# Designing a minibinder against a Microseira wollei protein

The target was the leucine-binding protein domain-containing protein of Microseira wollei, possibly a single domain of it.

Target sequence: MSIGKRDIEGLQLVIPWFPVNLDGQMISDYAREAKETWGGQINWVTASSYDATRAFLAAISQAEKTYRRVDRKSVLESLPKVVLEKEFTSGEKLEFQNGERQGGKPVFVEVVQKEKLPKILQCSFEVCFKPFEVKKPNTKH

Starting binder sequence: QRRRLRDFRRDGLKVFIRTAKKVAARIAKKGGGKDRRQARVLLDMLEDFDDDFIDEIFDEPDDDGDDLVEMLLKAFSSVDRAHVFAPQ

Co-folded model of the target and the binder:
């Protein structure tokens, strides 16, 4: 066992997005396709950019229906009205309230050694992560 | 401190616009009929938003330019959240 890798194993992080759920499944079509299309280099930044792109596409469609013109003004006025179910995003419903996107559940991940990989990992460089669940206190027995 | 945050938002916006162009280009090529048309419209709207143009907006922060940058950043909500969560 490498000494250096053992020193950081078990470190826990909070991140806004992770492509794999607790059952080891990709959370969206974006996560499935992006691994093949983008060489596995997907993260919360690229997922958010994908969501924003899909929101703009929907806003274009809504601007055409509502304003009968498609330009920067009509699209930007339509954007806050967009609602996308999770099947059309990187994995979370997209909607706005007061001009700001709602949602954004934190994802808890833990550093694991590559040698102990269940199939539910995402690796970056030499560091791999697995998601884990944080339980509420006072759990029923 | 504020200059570093401004540079971080500038670089983040560049990454998001380049990513949006790549995603829209893929949909324009392989998407369904309606999605392809709308993806081409989005690409046309983003055509002038290259890295140099984004730099000009940030280098000349006037009244109207600031509103446009804020609207674009709100559309890419994770950039706003990244600036709130990660001051590093």
């Amino acid at each position: 066992m490498s000494i250096g890798k053992r020193d950081i194993e078990g470190l826990q992080l909070v991140i806004p997005w992770f492509p794999v759920n607790l059952d080891g499944q990709m959370i969206s079509d974006y996560a499935r396709e992006a691994k093949e299309t983008w060489g596995g280099q997907i993260n919360w930044v690229t997922a958010s950019s994908y969501d924003a792109t899909r929101a703009f596409l929907a806003a274009i469609s809504q601007a055409e229906k509502t304003y009968r013109r498609v330009d920067r003004k009509s699209v930007l006025e339509s954007l806050p009205k967009v609602v996308l179910e999770k099947e059309f995003t990187s994995g979370e419903k997209l909607e706005f309230q007061n001009g700001e996107r709602q949602g954004g559940k934190p994802v808890f991940v833990e550093v694991v050694q590559k040698e102990k990989l269940p199939k539910i990992l995402q690796c970056s460089f030499e560091v791999c992560f697995k998601p884990f669940e944080v339980k509420k206190p006072n759990t029923k027995h | 401190q504020r200059r570093r945050l401004r540079d971080f938002r500038r670089d983040g916006l560049k990454v998001f616009i380049r990513t949006a162009k790549k995603v829209a280009a893929r949909i324009a090529k392989k998407g369904g009929g309606k999605d392809r048309r709308q993806a081409r419209v989005l690409l046309d709207m983003l055509e002038d938003f290259d890295d140099d143009f984004i730099d000009e907006i940030f280098d000349e922060p006037d009244d109207d330019g600031d509103d446009l940058v804020e609207m674009l950043l709100k559309a890419f909500s994770s950039v706003d959240r990244a600036h709130v969560f990660a001051p590093q």

All structures and binding effects described here came from computation, not measurement.

Trial 1. With A39Y and M45Y, the binder was predicted to grip the target worse. The variant could not be placed reliably. Binder A39 had grazed target L57, while M45 had rested against target I60, R72 and V75; rigid tyrosine rings may have been too bulky for one or both sites.

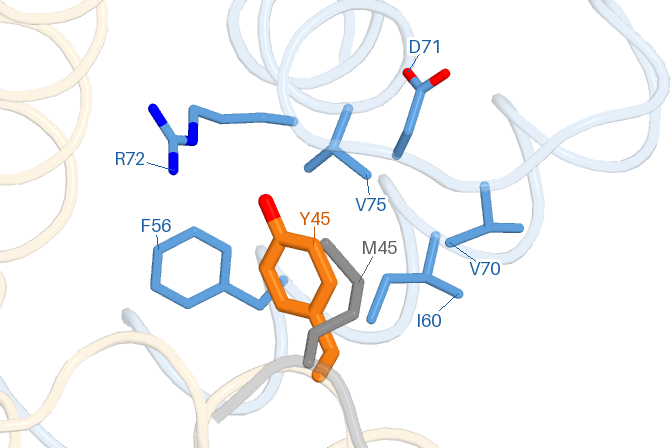
Binder edit M45Y near target F56, I60, R72 and V75, with the old side chain gray, the new one orange and target residues blue, as in all close-ups. The close-ups each come from a single predicted structure, whose polar contacts are dashed; some don't hold up in repeat predictions, and the text doesn't count them.

Trial 2. After F16Y, the modelled interface was plausibly as stable as before. The ring in the binder's first helix loosened its contact with target S49, and the added hydroxyl found no evident partner.

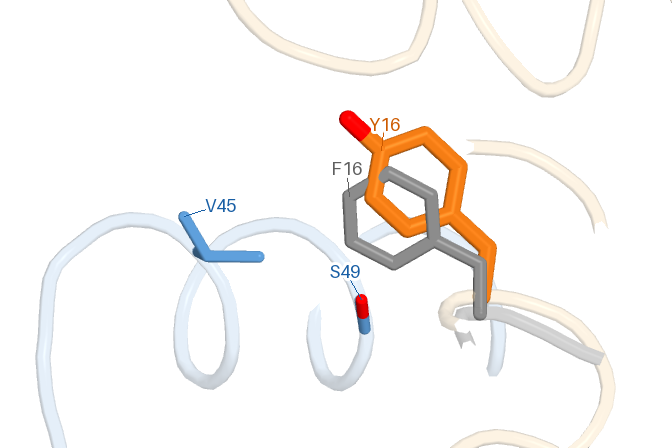
Binder edit F16Y beside target V45 and S49.

Trial 3. Per the model, binding after M71L moved upward, making this variant the incumbent. In the binder's fourth helix, methionine had met only target L76, whereas leucine also reached F56 and R72, its branched shape perhaps fitting this largely nonpolar site better. The pose shifted: binder F16, T19 and D67 gained target T53, Y50 and R72, respectively, while binder M45 lost target V75.

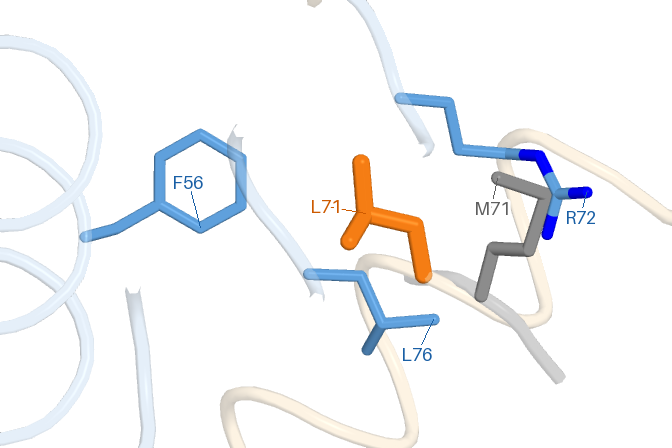
Binder edit M71L with target F56, R72 and L76, the old binder overlaid on the new pose.

Trial 4. Our calculations indicated that K34T, L42R and F85K together strongly disfavored complex formation. No dependable pose emerged. Binder L42 had lain against target F56 and L57, and F85 against target V14, I15, P16 and P106. Placing charges on these hydrophobic patches probably outweighed any relief from removing binder K34's positive charge near target K65.

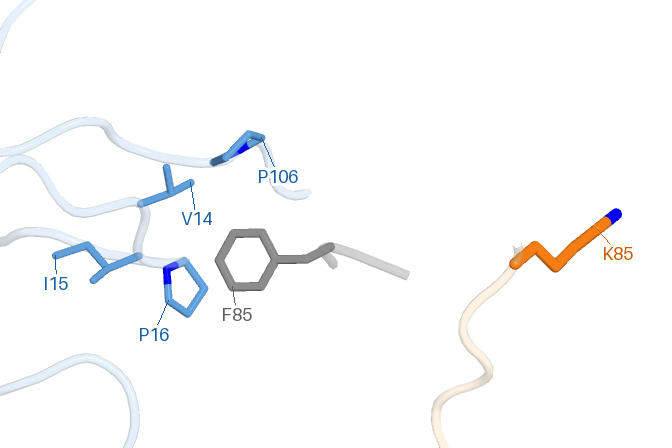
Binder edit F85K with target V14, I15, P16 and P106, overlaid on the earlier pose.

Trial 5. In silico, the A39V, L42T and A75L variant's affinity declined sharply relative to the incumbent. Its placement was uncertain. Threonine, shorter and more polar, probably could not replace binder L42 against target F56 and L57. The two alanines had made only glancing contacts, and the effect of enlarging them could not be separated.

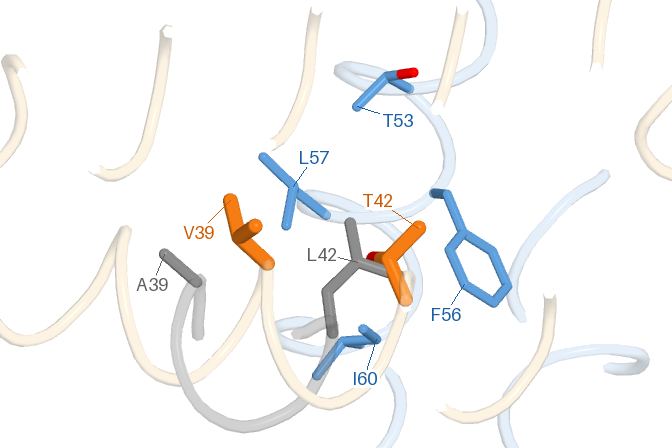
Binder edits L42T and A39V near target T53, F56, L57 and I60.

Trial 6. Carrying V15T, M45P and K74R, the binder was expected to attach far less firmly. No trustworthy pose was found. Binder V15 had contacted target V45 and T46, M45 target F56, and K74 target L76. Proline, which disrupts helical hydrogen bonding, was a likely culprit within the second helix, though it was not tested alone.

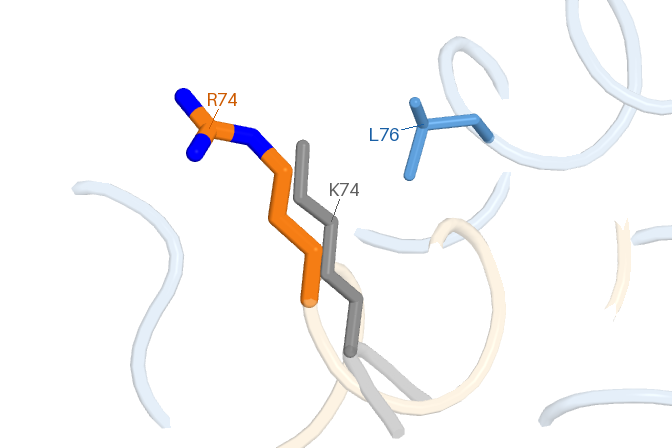
Binder edit K74R beside target L76, overlaid on the earlier pose.

Trial 7. With F16A, L71K and F76I, the predicted grip was much worse. The binder's position was unresolved. The edits removed binder F16's ring from target S49, A52 and T53, and F76's ring from target S48 and S49. They also put a charge where leucine had met target F56, R72 and L76. Any of these could have been damaging.

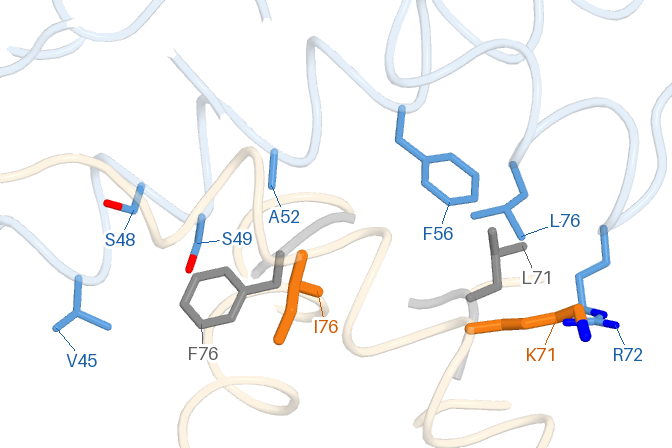
Binder edits L71K and F76I near target S48, S49, F56, R72 and L76, overlaid on the earlier pose.

Trial 8. The modelled interface after Q38K and L68F was plausibly less stable. Binder K38 hydrogen-bonded to target S61, which glutamine had simply rested against, and F68 reached target R72, where leucine had made no lasting contact. These apparent gains did not explain the decline.

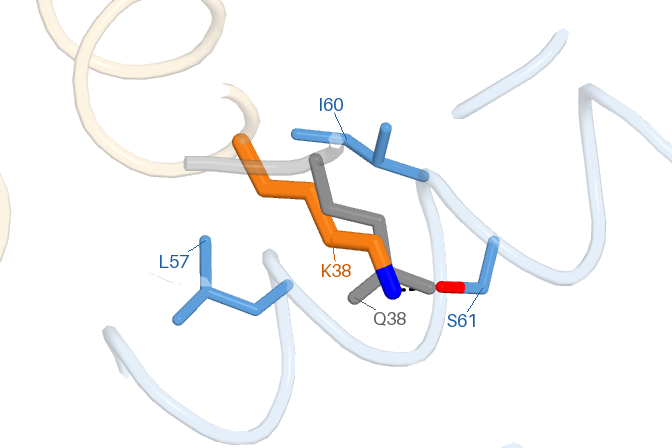
Binder edit Q38K near target L57, I60 and S61.

Trial 9. Per the model, binding after I27N, Q38I and S78A rose, and all three were carried forward. In the binder's second helix, isoleucine extended position 38's contact from target S61 to L57 and I60, a plausible hydrophobic gain, although no edit was isolated. Binder position 27 still only brushed target L57. Binder A78 lost serine's contact with target F96 but kept the backbone hydrogen bond to target R101, and binder A20's backbone gained one to target T53.

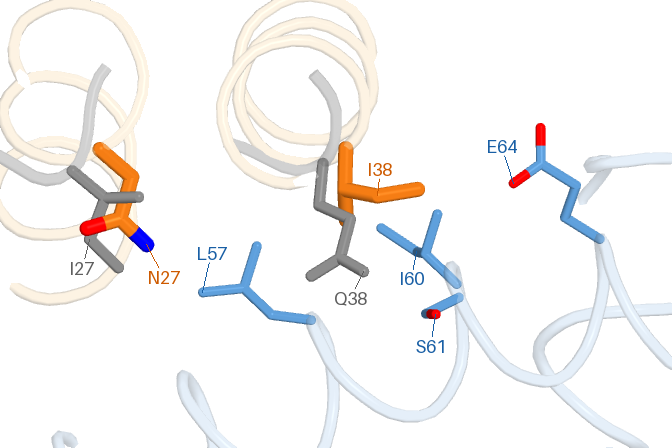
Binder edits Q38I and I27N near target L57, I60, S61 and E64.

Trial 10. Our calculations indicated that L68A disfavored complex formation. Neither side chain touched the target consistently, yet binder A20 lost its hydrogen bond to target T53, and binder F76 lost target S48 and S49. Leucine may have supported the binder's own fold, a role that the bulkier phenylalanine of trial 8 might also have filled poorly.

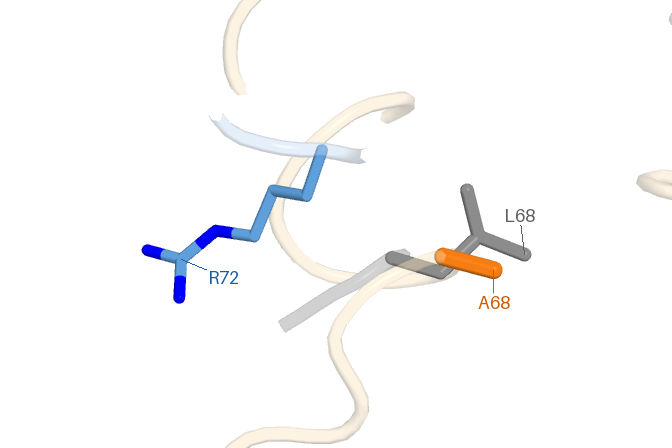
Binder edit L68A shown with target R72.

Trial 11. In silico, the R81S variant's affinity was on par with the incumbent's, which was retained. In the binder's fifth helix, arginine had formed a salt bridge with target E92 but also lain against the like-charged target R101. Serine gave up both, so attraction and repulsion may have cancelled. Binder D80 also gained target S48, while binder F85 lost target I15.

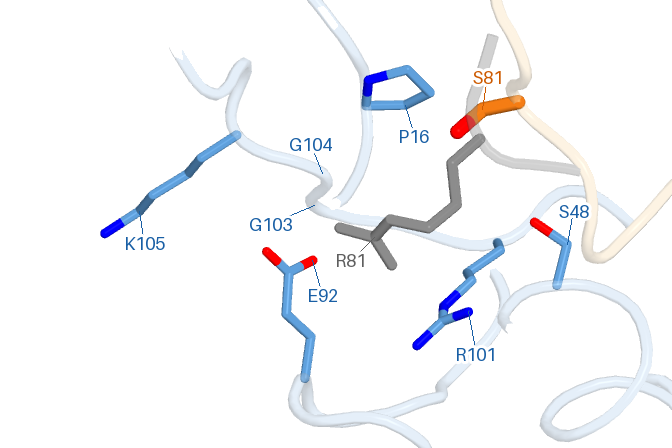
Binder edit R81S near target E92 and R101.

Trial 12. Carrying A20V and A78R, the binder was predicted to attach much less firmly. Binder R78 gained a salt bridge with target E92 and a hydrogen bond to target Q102's backbone, but lay against positive R101 and lost the backbone bond to it. Binder V20 met target S49 in place of T53. As the pose shifted, binder V15, F16 and T19 lost target T46, T53 and Y50, respectively, despite gains elsewhere. Larger side chains may have disturbed a close approach.

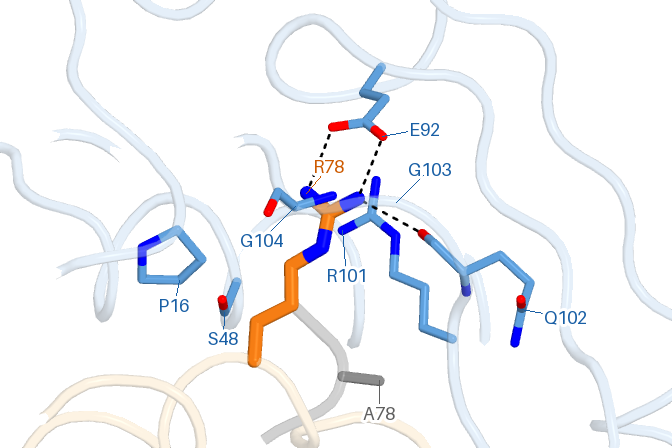
Binder edit A78R near target P16, E92, R101 and Q102, the old binder overlaid on the new pose.

Trial 13. With F16L, R26Y and F85W, the computed grip was far worse. Binder L16 met target S49 instead of A52 and T53, while W85 left target V14, I15 and P16 and merely skimmed G104 and P106. Binder Y26 added target W38 to its contact with T37, but hydrogen bonds to target T53 and S61 disappeared elsewhere. Phenylalanine's shape may have mattered at either site.

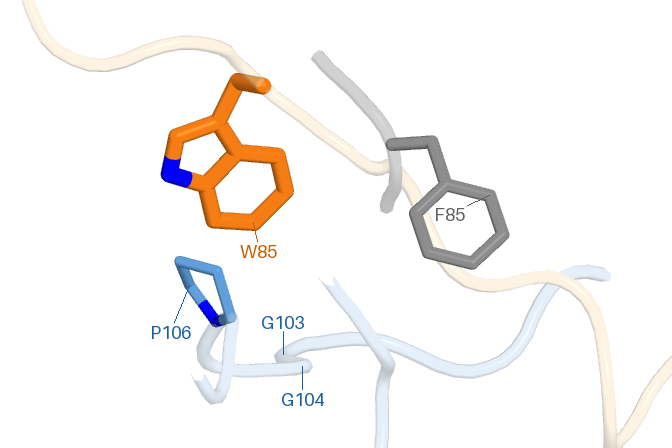
Binder edit F85W near target G103, G104 and P106, the old binder overlaid on the new pose.

Trial 14. After V23L, V41K and R81S, the predicted interface was plausibly less stable. Binder L23 traded target Y50 for R54 and L57, K41 brought a charge against hydrophobic target I60 and V70, and S81 again lacked the salt bridge. Binder F76 and F85 also lost contacts. Since R81S alone had been neutral, the other edits were the likelier causes.

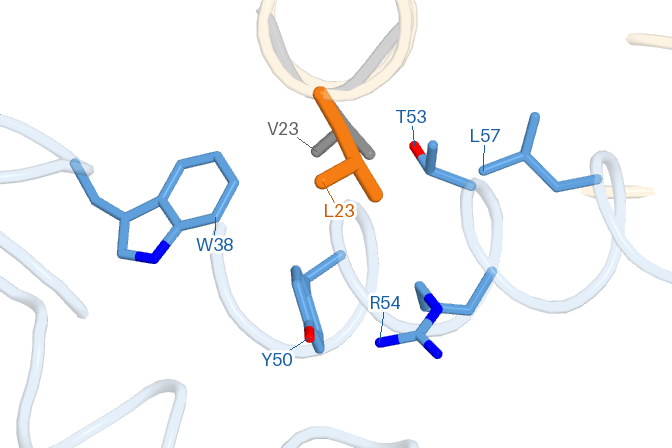
Binder edit V23L among target W38, Y50, T53, R54 and L57.

Trial 15. Per the model, binding after M45L and A75I moved upward, giving a new incumbent. Binder L45, like methionine, only grazed target F56 and I60. Binder I75 settled against target A52 and F56, where alanine had scarcely reached A52 and L79. Filling this nonpolar space was a plausible but unisolated cause; leucine there had accompanied a decline in trial 5, alongside other edits.

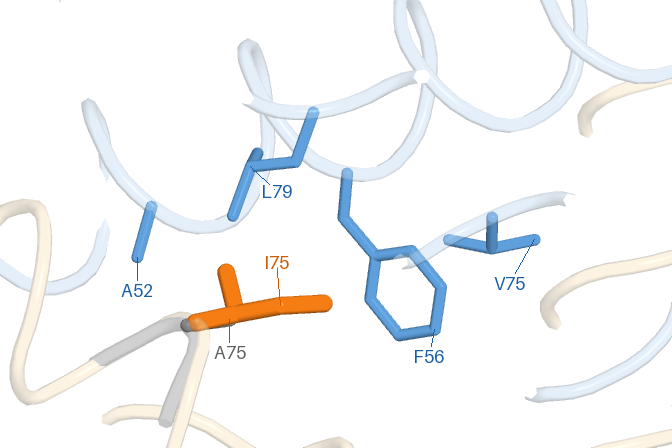
Binder edit A75I among target A52, F56, V75 and L79.

Trial 16. Our calculations indicated that R26K was neutral toward complex formation, and it was not kept. Binder R26 had only brushed target E33 and T37; lysine preserved the charge and a faint contact with E33, while binder T19 gained target W38.

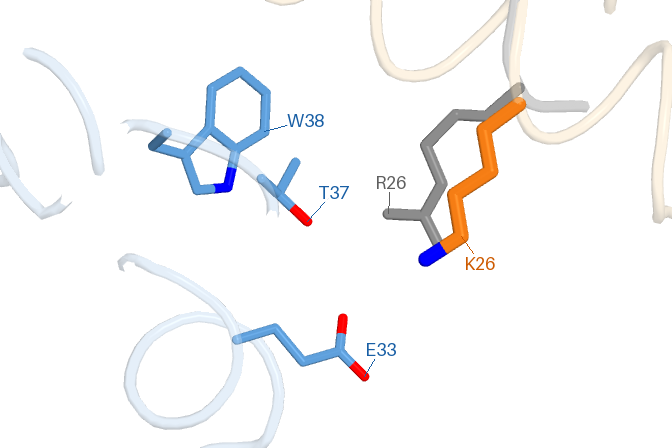
Binder edit R26K near target E33, T37 and W38.

The best design was that of trial 15, carrying I27N, Q38I, M45L, M71L, A75I and S78A. It was predicted to bind far better than the start, with a confidently modelled interface.

Final binder sequence: QRRRLRDFRRDGLKVFIRTAKKVAARNAKKGGGKDRRIARVLLDLLEDFDDDFIDEIFDEPDDDGDDLVELLLKIFSAVDRAHVFAPQ

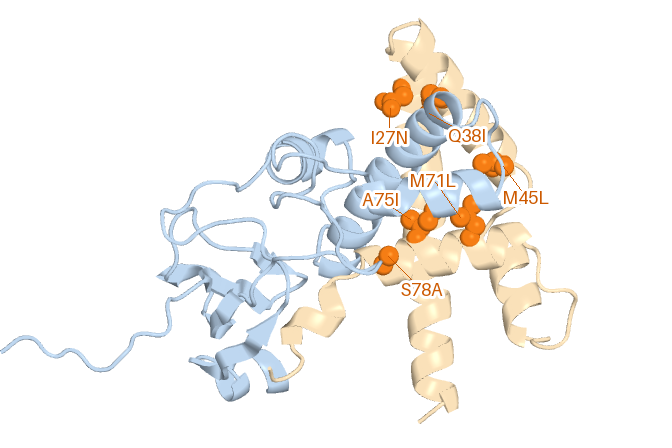
The final complex, with the target pale blue, the binder pale orange and side chains differing from the start as orange spheres.

Overall, the predictions favored branched hydrophobic side chains against the target's helical surface around A52, F56, L57, I60 and L76: binder I38, L42, L71 and I75. Of these, only L71 was shown to help on its own. They also favored keeping phenylalanine at binder 76 against target S48 and S49 and at 85 against target V14, I15 and P16, an aromatic ring at 16 near target S49, and valine at 23 against target W38, Y50 and T53. Alanine suited binder 20 and 78, whose backbones bonded to target T53 and R101, and leucine suited 68 despite lacking steady target contact.

Salt bridges from binder R37 to target E64 and binder E70 to target R72 accompanied this core but were untested, while binder 26 and 81 each tolerated a substitution. The predictions, largely from combined edits, argued against charges on the hydrophobic patches, proline or tyrosine at binder 45, and enlarging binder 20 and 78. An added hydrogen bond or salt bridge did not by itself signal better predicted binding.